Scientist: The target is an SRPBCC domain-containing protein from a Bacteroidota bacterium: MAQEYSNRINVTVNAPVDAVWQALTDPTMIRQYYFGVNTIGEWKEGNTIIYKGEWQGKKFQGKGKVLQMEDEKLLRHSYWSDMSGQPDEPEFYHIITYELKGEDGHTKLTLTEENLASEDMKEKSARLWQTIFDNLKKLLEKEPVK

The starting design is an 83-residue minibinder: GLSYQAFKVLIFLEVFAKQGDEEAKEILKKYEEYEKSGDEKSAIDLLEKAYDENMDEYIKKAPDSKDEEGRQEYNFVRFILLQ

This is the structural model for those sequences.
Amino acid sequence: MAQEYSNRINVTVNAPVDAVWQALTDPTMIRQYYFGVNTIGEWKEGNTIIYKGEWQGKKFQGKGKVLQMEDEKLLRHSYWSDMSGQPDEPEFYHIITYELKGEDGHTKLTLTEENLASEDMKEKSARLWQTIFDNLKKLLEKEPVK
Amino acid sequence: GLSYQAFKVLIFLEVFAKQGDEEAKEILKKYEEYEKSGDEKSAIDLLEKAYDENMDEYIKKAPDSKDEEGRQEYNFVRFILLQ
Repeated sequence: MAQEYSNRINVTVNAPVDAVWQALTDPTMIRQYYFGVNTIGEWKEGNTIIYKGEWQGKKFQGKGKVLQMEDEKLLRHSYWSDMSGQPDEPEFYHIITYELKGEDGHTKLTLTEENLASEDMKEKSARLWQTIFDNLKKLLEKEPVK
Repeated sequence: GLSYQAFKVLIFLEVFAKQGDEEAKEILKKYEEYEKSGDEKSAIDLLEKAYDENMDEYIKKAPDSKDEEGRQEYNFVRFILLQ
């Protein structure tokens, strides 16, 4: 049965495109805006990325495959969590796509999230992505030190 | 042990009990009593019932905007729900 729900979220980040791109692929930056999750693996088409999280010693893990990558323009990857209750099969993976467009020191970021199982999941996930991007903006839009 | 749902609920209960939620404290106390006595079935049933009855309410309980640690823990709970 197809999972038919999707999200599309647009945000403008007051940072240059190379900085936003680094934040999407650098494990030390990802940890800061993405719930303390550690990412393992090289962001290169065909590679697996492992997402490791922990709460007070209790560990959980997700993984995805890099499906398409164009430096500073597009990152598309799949994602599945061992906490999802779904089999580790391609049909139960979500597909995440980041698209970047630089505009003279600002970046327009479009997030597409596909293969969501329900309208409830779609709504909750969209609100969570807004929080994630607020965190990302806080990381990247710090005032210059003079 | 724990099912994925029960594991998620345990994290929720620990976060909200820490933040002063009296119902979360009460459920967590009962869970710990079942665990101490070795009654794993009742412990799991308690968490699954709490998931079914309480999850939507917990998601609505955003902490004070000035409580940065509480906000980070709440956002972690929201993230866990969607894993």

How does it sit?

Colleague: All structures and binding effects here are computed, not measured. The binder's helix 1 lies against target W55, K58 and M83. On helix 4, F76 and F79 meet a hydrophobic patch around target F35 and F60, L82 touches target L128, and R78 hydrogen-bonds to target T131 and the R127 backbone. The binder's terminal Q83 bonds to target Y79, S81 and S84.

Scientist: What is your verdict on I59A with Q83M?

Colleague: Unfavourable; predicted binding drops sharply, with no reliable pose. Binder I59, on helix 3, only grazes target K124. Methionine cannot replace Q83's side-chain hydrogen bond to target Y79, which may be the greater loss. The starting design stays.

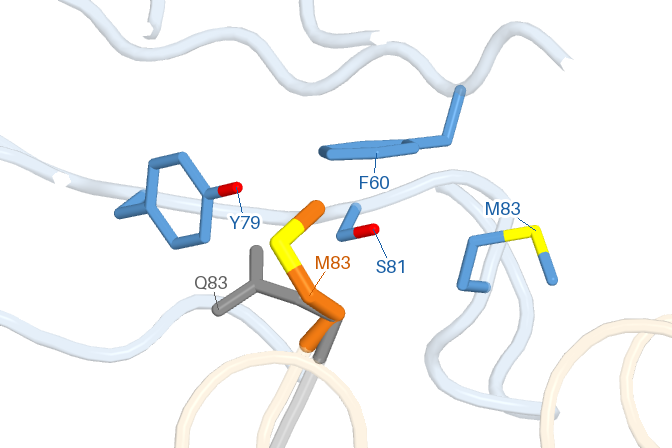
Q83M near target F60, Y79, S81 and M83, with the old side chain gray, the new one orange and target residues blue. Each close-up shows one of several predicted models, with close polar atoms joined by dashes; a bond that most other predictions lack is treated as absent in the text.

Scientist: Does F7K, V15I, E73I and R78Y retain, exceed or fall short of the starting design's binding?

Colleague: It is predicted to fall far short, and its placement is uncertain. Binder V15 and E73 originally touch target W55. F7K puts a positive charge where a ring meets target K58 and M83, and R78Y removes arginine's hydrogen-bonding group. Either could hurt.

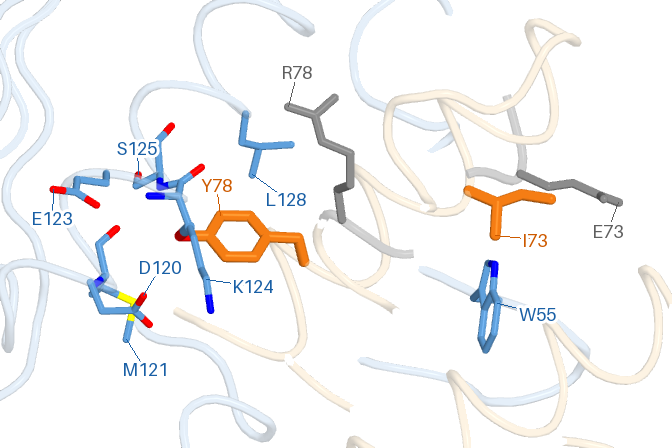
R78Y and E73I, with target W55, M121, K124 and L128.

Scientist: How does Y4D with L81K compare in affinity?

Colleague: Far lower in the prediction, with no dependable pose. Binder Y4 rests against target D82, M83 and G85, while L81 skims target K124. Each mutation brings a like charge near a charged target residue, so repulsion is plausible.

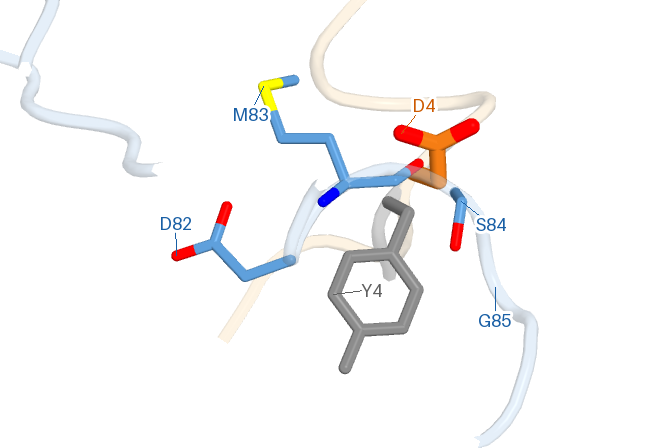
Y4D overlaid on the earlier pose, beside target D82, M83 and G85.

Scientist: Do F76Y and L82F weaken or strengthen the association?

Colleague: They are predicted to weaken it greatly, leaving the pose unresolved. Tyrosine adds a hydroxyl among target F35, W55 and F60, and phenylalanine adds bulk against target K124, S125 and L128. These sites may fit their original residues closely.

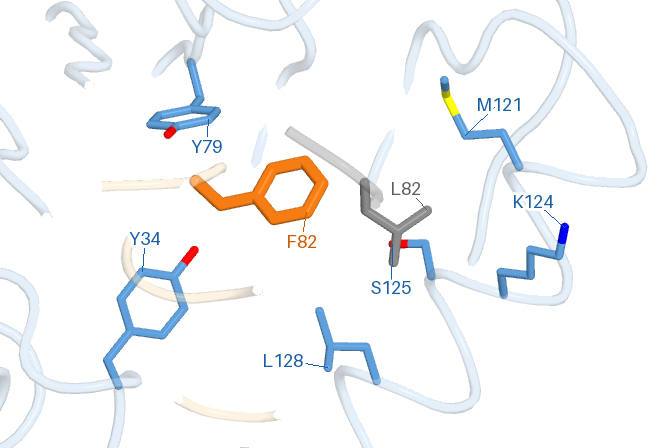
L82F overlaid on the earlier pose, near target K124, S125 and L128.

Scientist: How does a round with Y4F, I59V, R78F and I80T look?

Colleague: Poor; modelled binding deteriorates badly and no convincing complex forms. Y4F and I59V are modest trims. More suspect are R78F, which forfeits arginine's hydrogen bonds, and I80T, which puts a polar group against target F60 and M83.

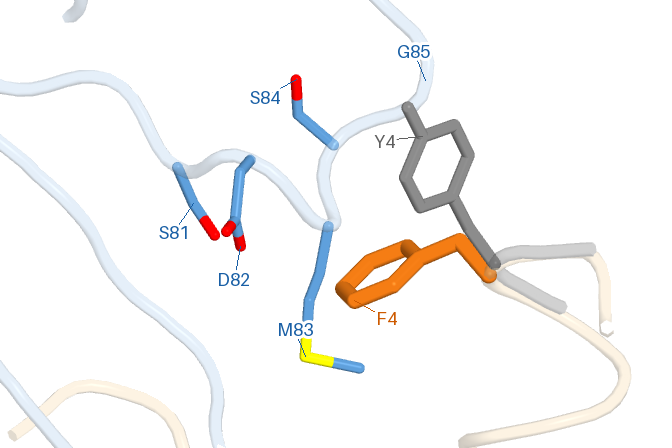
Y4F overlaid on the earlier pose, beside target D82, M83 and G85.

Scientist: Your verdict on E73I with N75T?

Colleague: Unfavourable; expected binding falls steeply, without a trustworthy pose. These helix 4 positions originally touch target W55 and T131, respectively. Both replacements are beta-branched, which helices tend to disfavour, but the contacts give no clear explanation.

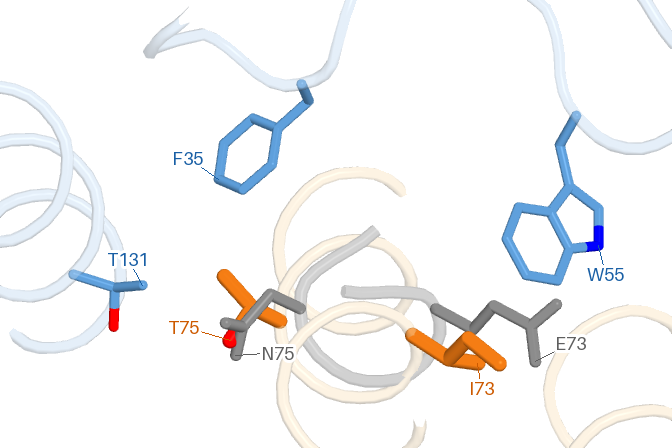
N75T and E73I, with target F35, W55 and T131.

Scientist: Does K8M with R78K retain, exceed or fall short of the best design so far?

Colleague: It falls far short in the prediction, and cannot be placed reliably. Methionine lacks the amine with which binder K8 can bond to the target M83 backbone. Lysine at 78 keeps the charge, but may not bridge target R127 and T131 as arginine does.

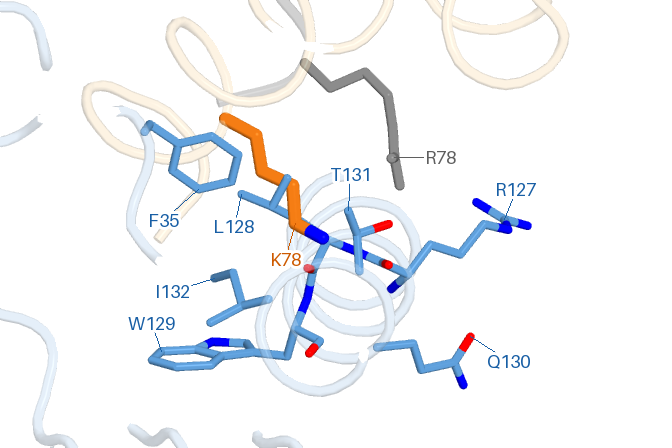
R78K overlaid on the earlier pose, near target R127, L128 and T131.

Scientist: How does Y4N, D56W, L81D and L82Y compare?

Colleague: Predicted affinity is much lower, with no settled pose. D56W removes a salt bridge to target K124, while L81D and L82Y replace leucines near that same lysine. Y4N removes the ring beside target M83. Their effects cannot be separated.

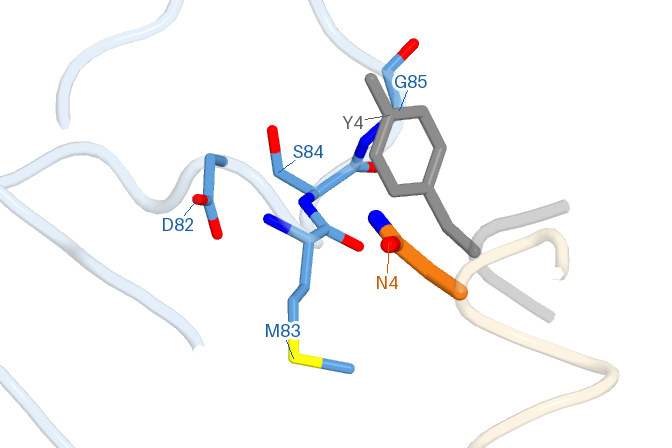
Y4N overlaid on the earlier pose, beside target D82, M83 and G85.

Scientist: Do Y4P and S65T weaken or strengthen the association?

Colleague: They strengthen it in the prediction, making this the best design so far. Binder P4 keeps the contact with target M83 but leaves D82 and G85, and binder Q83 now touches target F60. Loop position 65 has no lasting target contact before or after. Proline may suit the start of helix 1, though neither mutation appears alone.

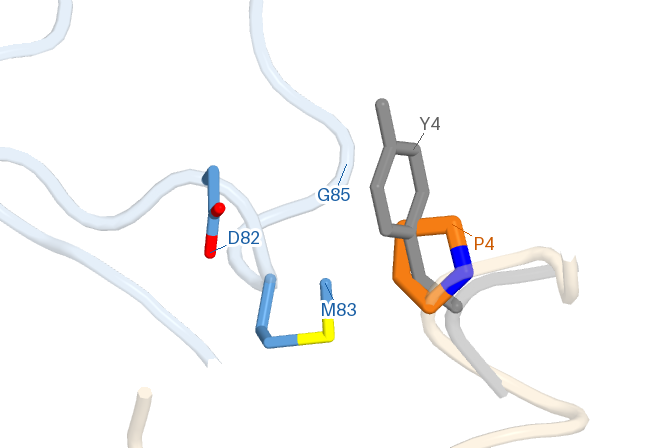
Y4P beside target D82, M83 and G85.

Scientist: On that new background, how do E14T and R71N look?

Colleague: Poor; computed binding deteriorates sharply. Binder position 14 trades its salt bridge with target K58 for contact with W55, while position 71 stays off the interface. Binder F7, V15 and R78 lose touch with target K59, W55 and L128, respectively, and R78 sits near the like charge of target R127. Those shifts may contribute.

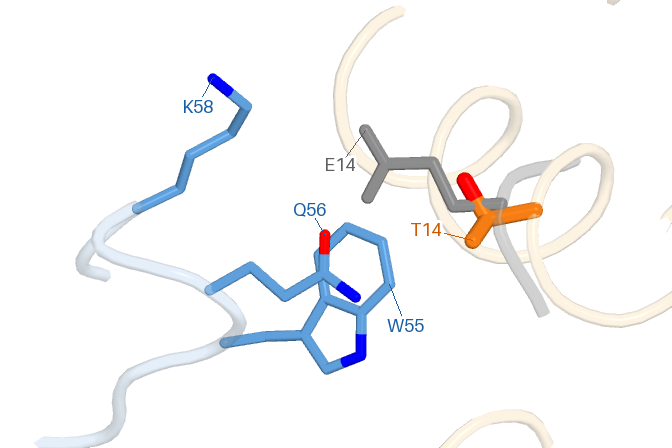
E14T with target W55, Q56 and K58.

Scientist: What verdict would you give V9S, I11V, E14T and E32K?

Colleague: Favourable; predicted binding goes up, and this becomes the best design so far. Binder V11 still touches target W55, and T14, F7 and L10 join it, although V15 lets go. Positions 9 and 32 make no persistent target contact. Smaller side chains may let helix 1 settle around the tryptophan. Since E14T appears in both rounds, losing its salt bridge is evidently tolerable in the right company.

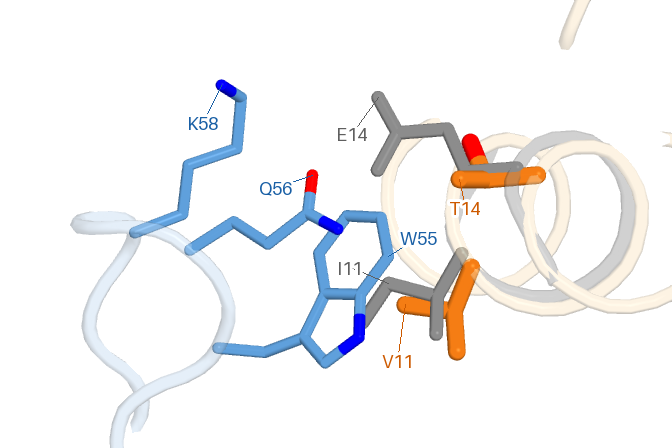
E14T and I11V with target W55, Q56 and K58.

Scientist: Does adding T14V and F79L retain, exceed or fall short of that?

Colleague: It is expected to fall far short, with no credible pose. Valine removes the hydroxyl of binder T14 beside target W55. Binder F79 reaches target Y34, F35, V37, F60 and L128, and leucine probably fills that pocket less well.

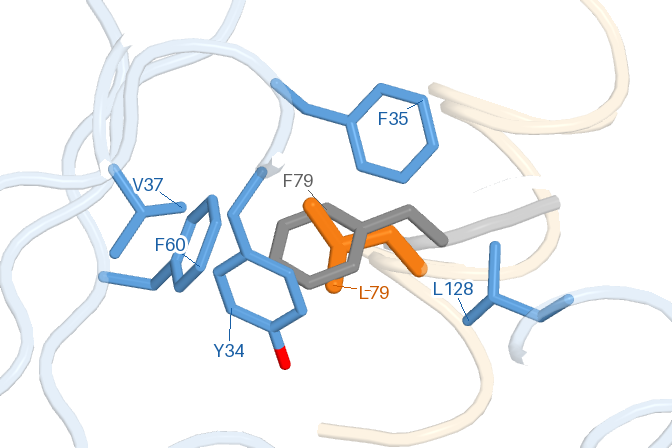
F79L among target Y34, F35, V37, F60 and L128.

Scientist: How does F7N, L10Y, I59V and R78Y compare with the best design so far?

Colleague: Far below it in predicted affinity, with the placement unclear. F7N removes a ring touching target W55, K58, F60 and M83, and L10Y adds bulk beside W55 and K58. I59V shortens a side chain against target K124, and R78Y again replaces the hydrogen-bonding arginine. Any could contribute.

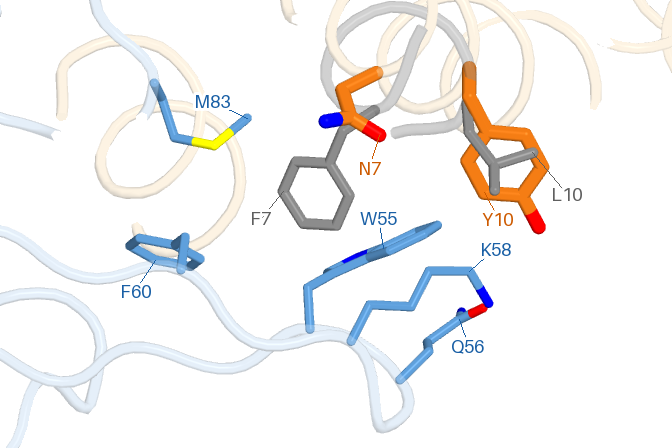
F7N and L10Y overlaid on the earlier pose, near target W55, K58, F60 and M83.

Scientist: Do F76W, R78K, F79Y and L82V weaken or strengthen the association?

Colleague: They greatly weaken it in the prediction. Binder W76 loses target F60, K78 keeps the bond to target T131 but loses R127 and L128, and V82 swaps target S125 for M121. Binder Y79 keeps the same neighbours, though its hydroxyl may be costly to bury.

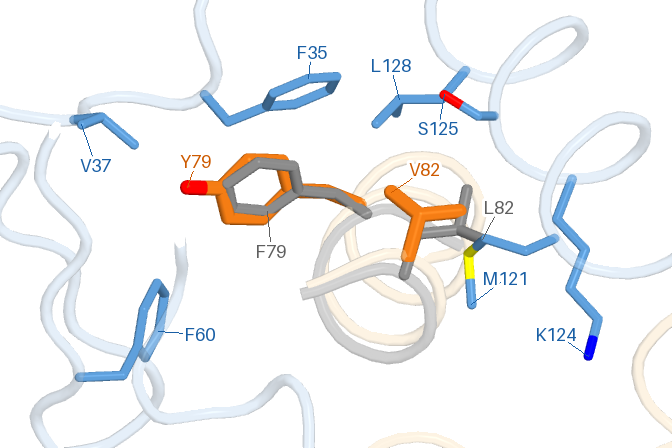
F79Y and L82V with target F35, V37, F60, M121 and L128.

Scientist: How do I59R, F76L, R78K and I80V look?

Colleague: Poor; predicted binding is much worse. Binder R59 brings positive charge close to target K124. Binder L76 keeps target W55 but loses F35 and F60, and K78 loses the hydrogen bonds, just brushing target L128. Binder V80 adds target W55 to its F60 contact, apparently without compensating.

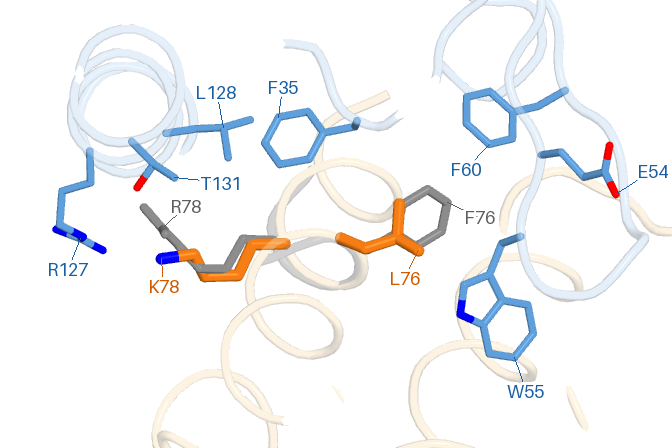
F76L and R78K with target F35, W55, F60, R127 and T131.

Scientist: Your verdict on K8E, R78E, F79L and Q83P?

Colleague: Unfavourable; modelled binding plunges, and no pose is convincing. Glutamates cannot donate the hydrogen bonds that binder K8 and R78 make to the target backbone. Proline lacks both Q83's side-chain amide and its backbone NH, and F79L shrinks the pocket-filling residue.

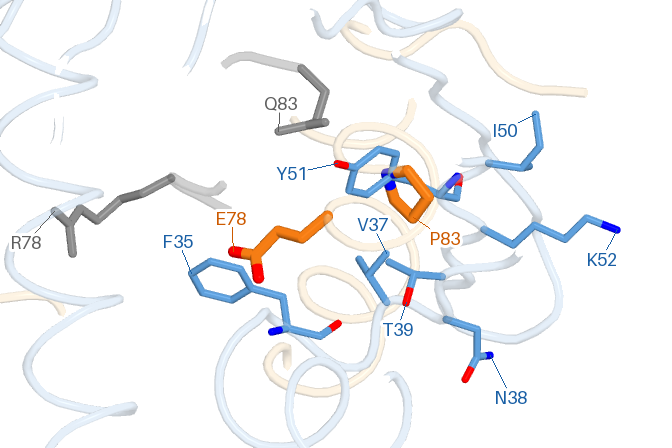
R78E and Q83P overlaid on the earlier pose, with target F35, V37 and Y51.

Scientist: Does F7L, K8E, F79L and L82F retain, exceed or fall short of the best design so far?

Colleague: The prediction puts it far short, with the binding position in doubt. Binder F7 and F79 lose rings that both touch target F60, K8E reverses the charge beside target M83, and L82F may crowd target L128.

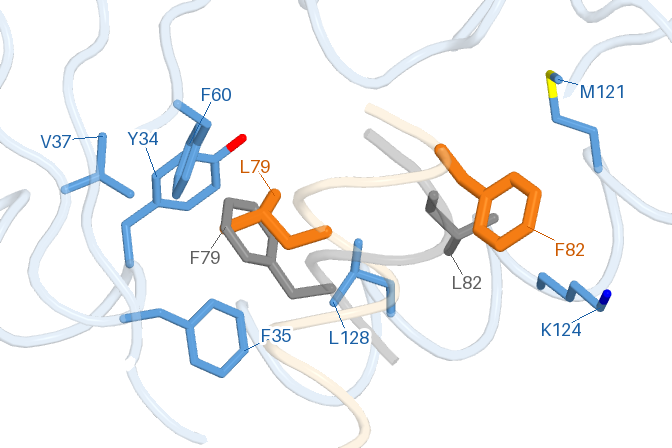
F79L and L82F with target Y34, F35, F60, K124 and L128.

Scientist: How does K8H, N75T, R78W and F79I compare?

Colleague: Its predicted affinity is far lower, and the binder shifts. Binder H8 still bonds to the target M83 backbone, and T75 adds target F35 and L128. But W78 trades hydrogen bonds for contact with target M121, K124 and L128, I79 keeps only L128, and Q83 loses its bond to target Y79. A new salt bridge from binder E35 to target K58 apparently cannot make up for this.

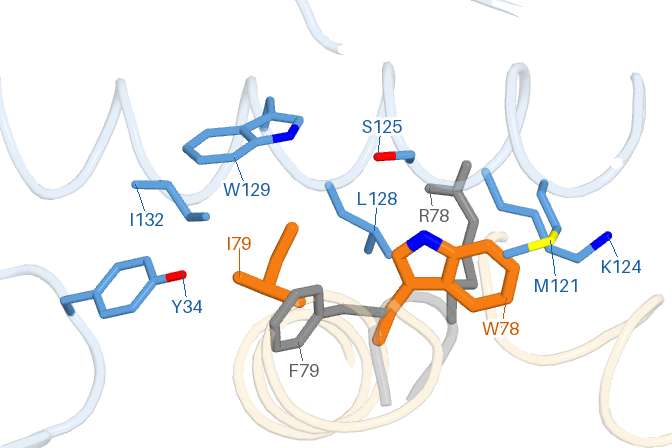
F79I and R78W, with the old binder overlaid on the new pose, near target Y34, M121, K124 and L128.

Scientist: Which design comes out best overall?

Colleague: The one carrying Y4P, V9S, I11V, E14T, E32K and S65T. It has a confidently modelled interface and is predicted to bind far better than the start: GLSPQAFKSLVFLTVFAKQGDEEAKEILKKYKEYEKSGDEKSAIDLLEKAYDENMDEYIKKAPDTKDEEGRQEYNFVRFILLQ

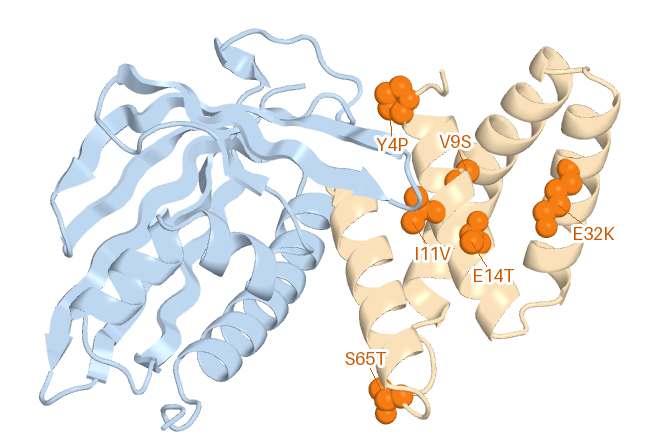
The final complex, with the target pale blue, the binder pale orange and side chains that differ from the start as orange spheres.

Scientist: So what does this target want from a binder?

Colleague: The predictions favour phenylalanines at binder positions 76 and 79 for the target's hydrophobic patch around F35 and F60, supported by I80 and by L82 against target L128. They favour arginine at 78 for target R127 and T131, glutamine at 83 for target Y79, and aspartate at 56 for target K124. On helix 1, they favour P4 and K8 beside target M83, with F7, L10 and the compact V11 and T14 around target W55.

They argue against resizing or adding polarity to helix 4's hydrophobic contacts, removing the hydrogen-bonding side chains, or placing positive charge near target K124. Because every round combines mutations, these preferences remain inferences about individual positions.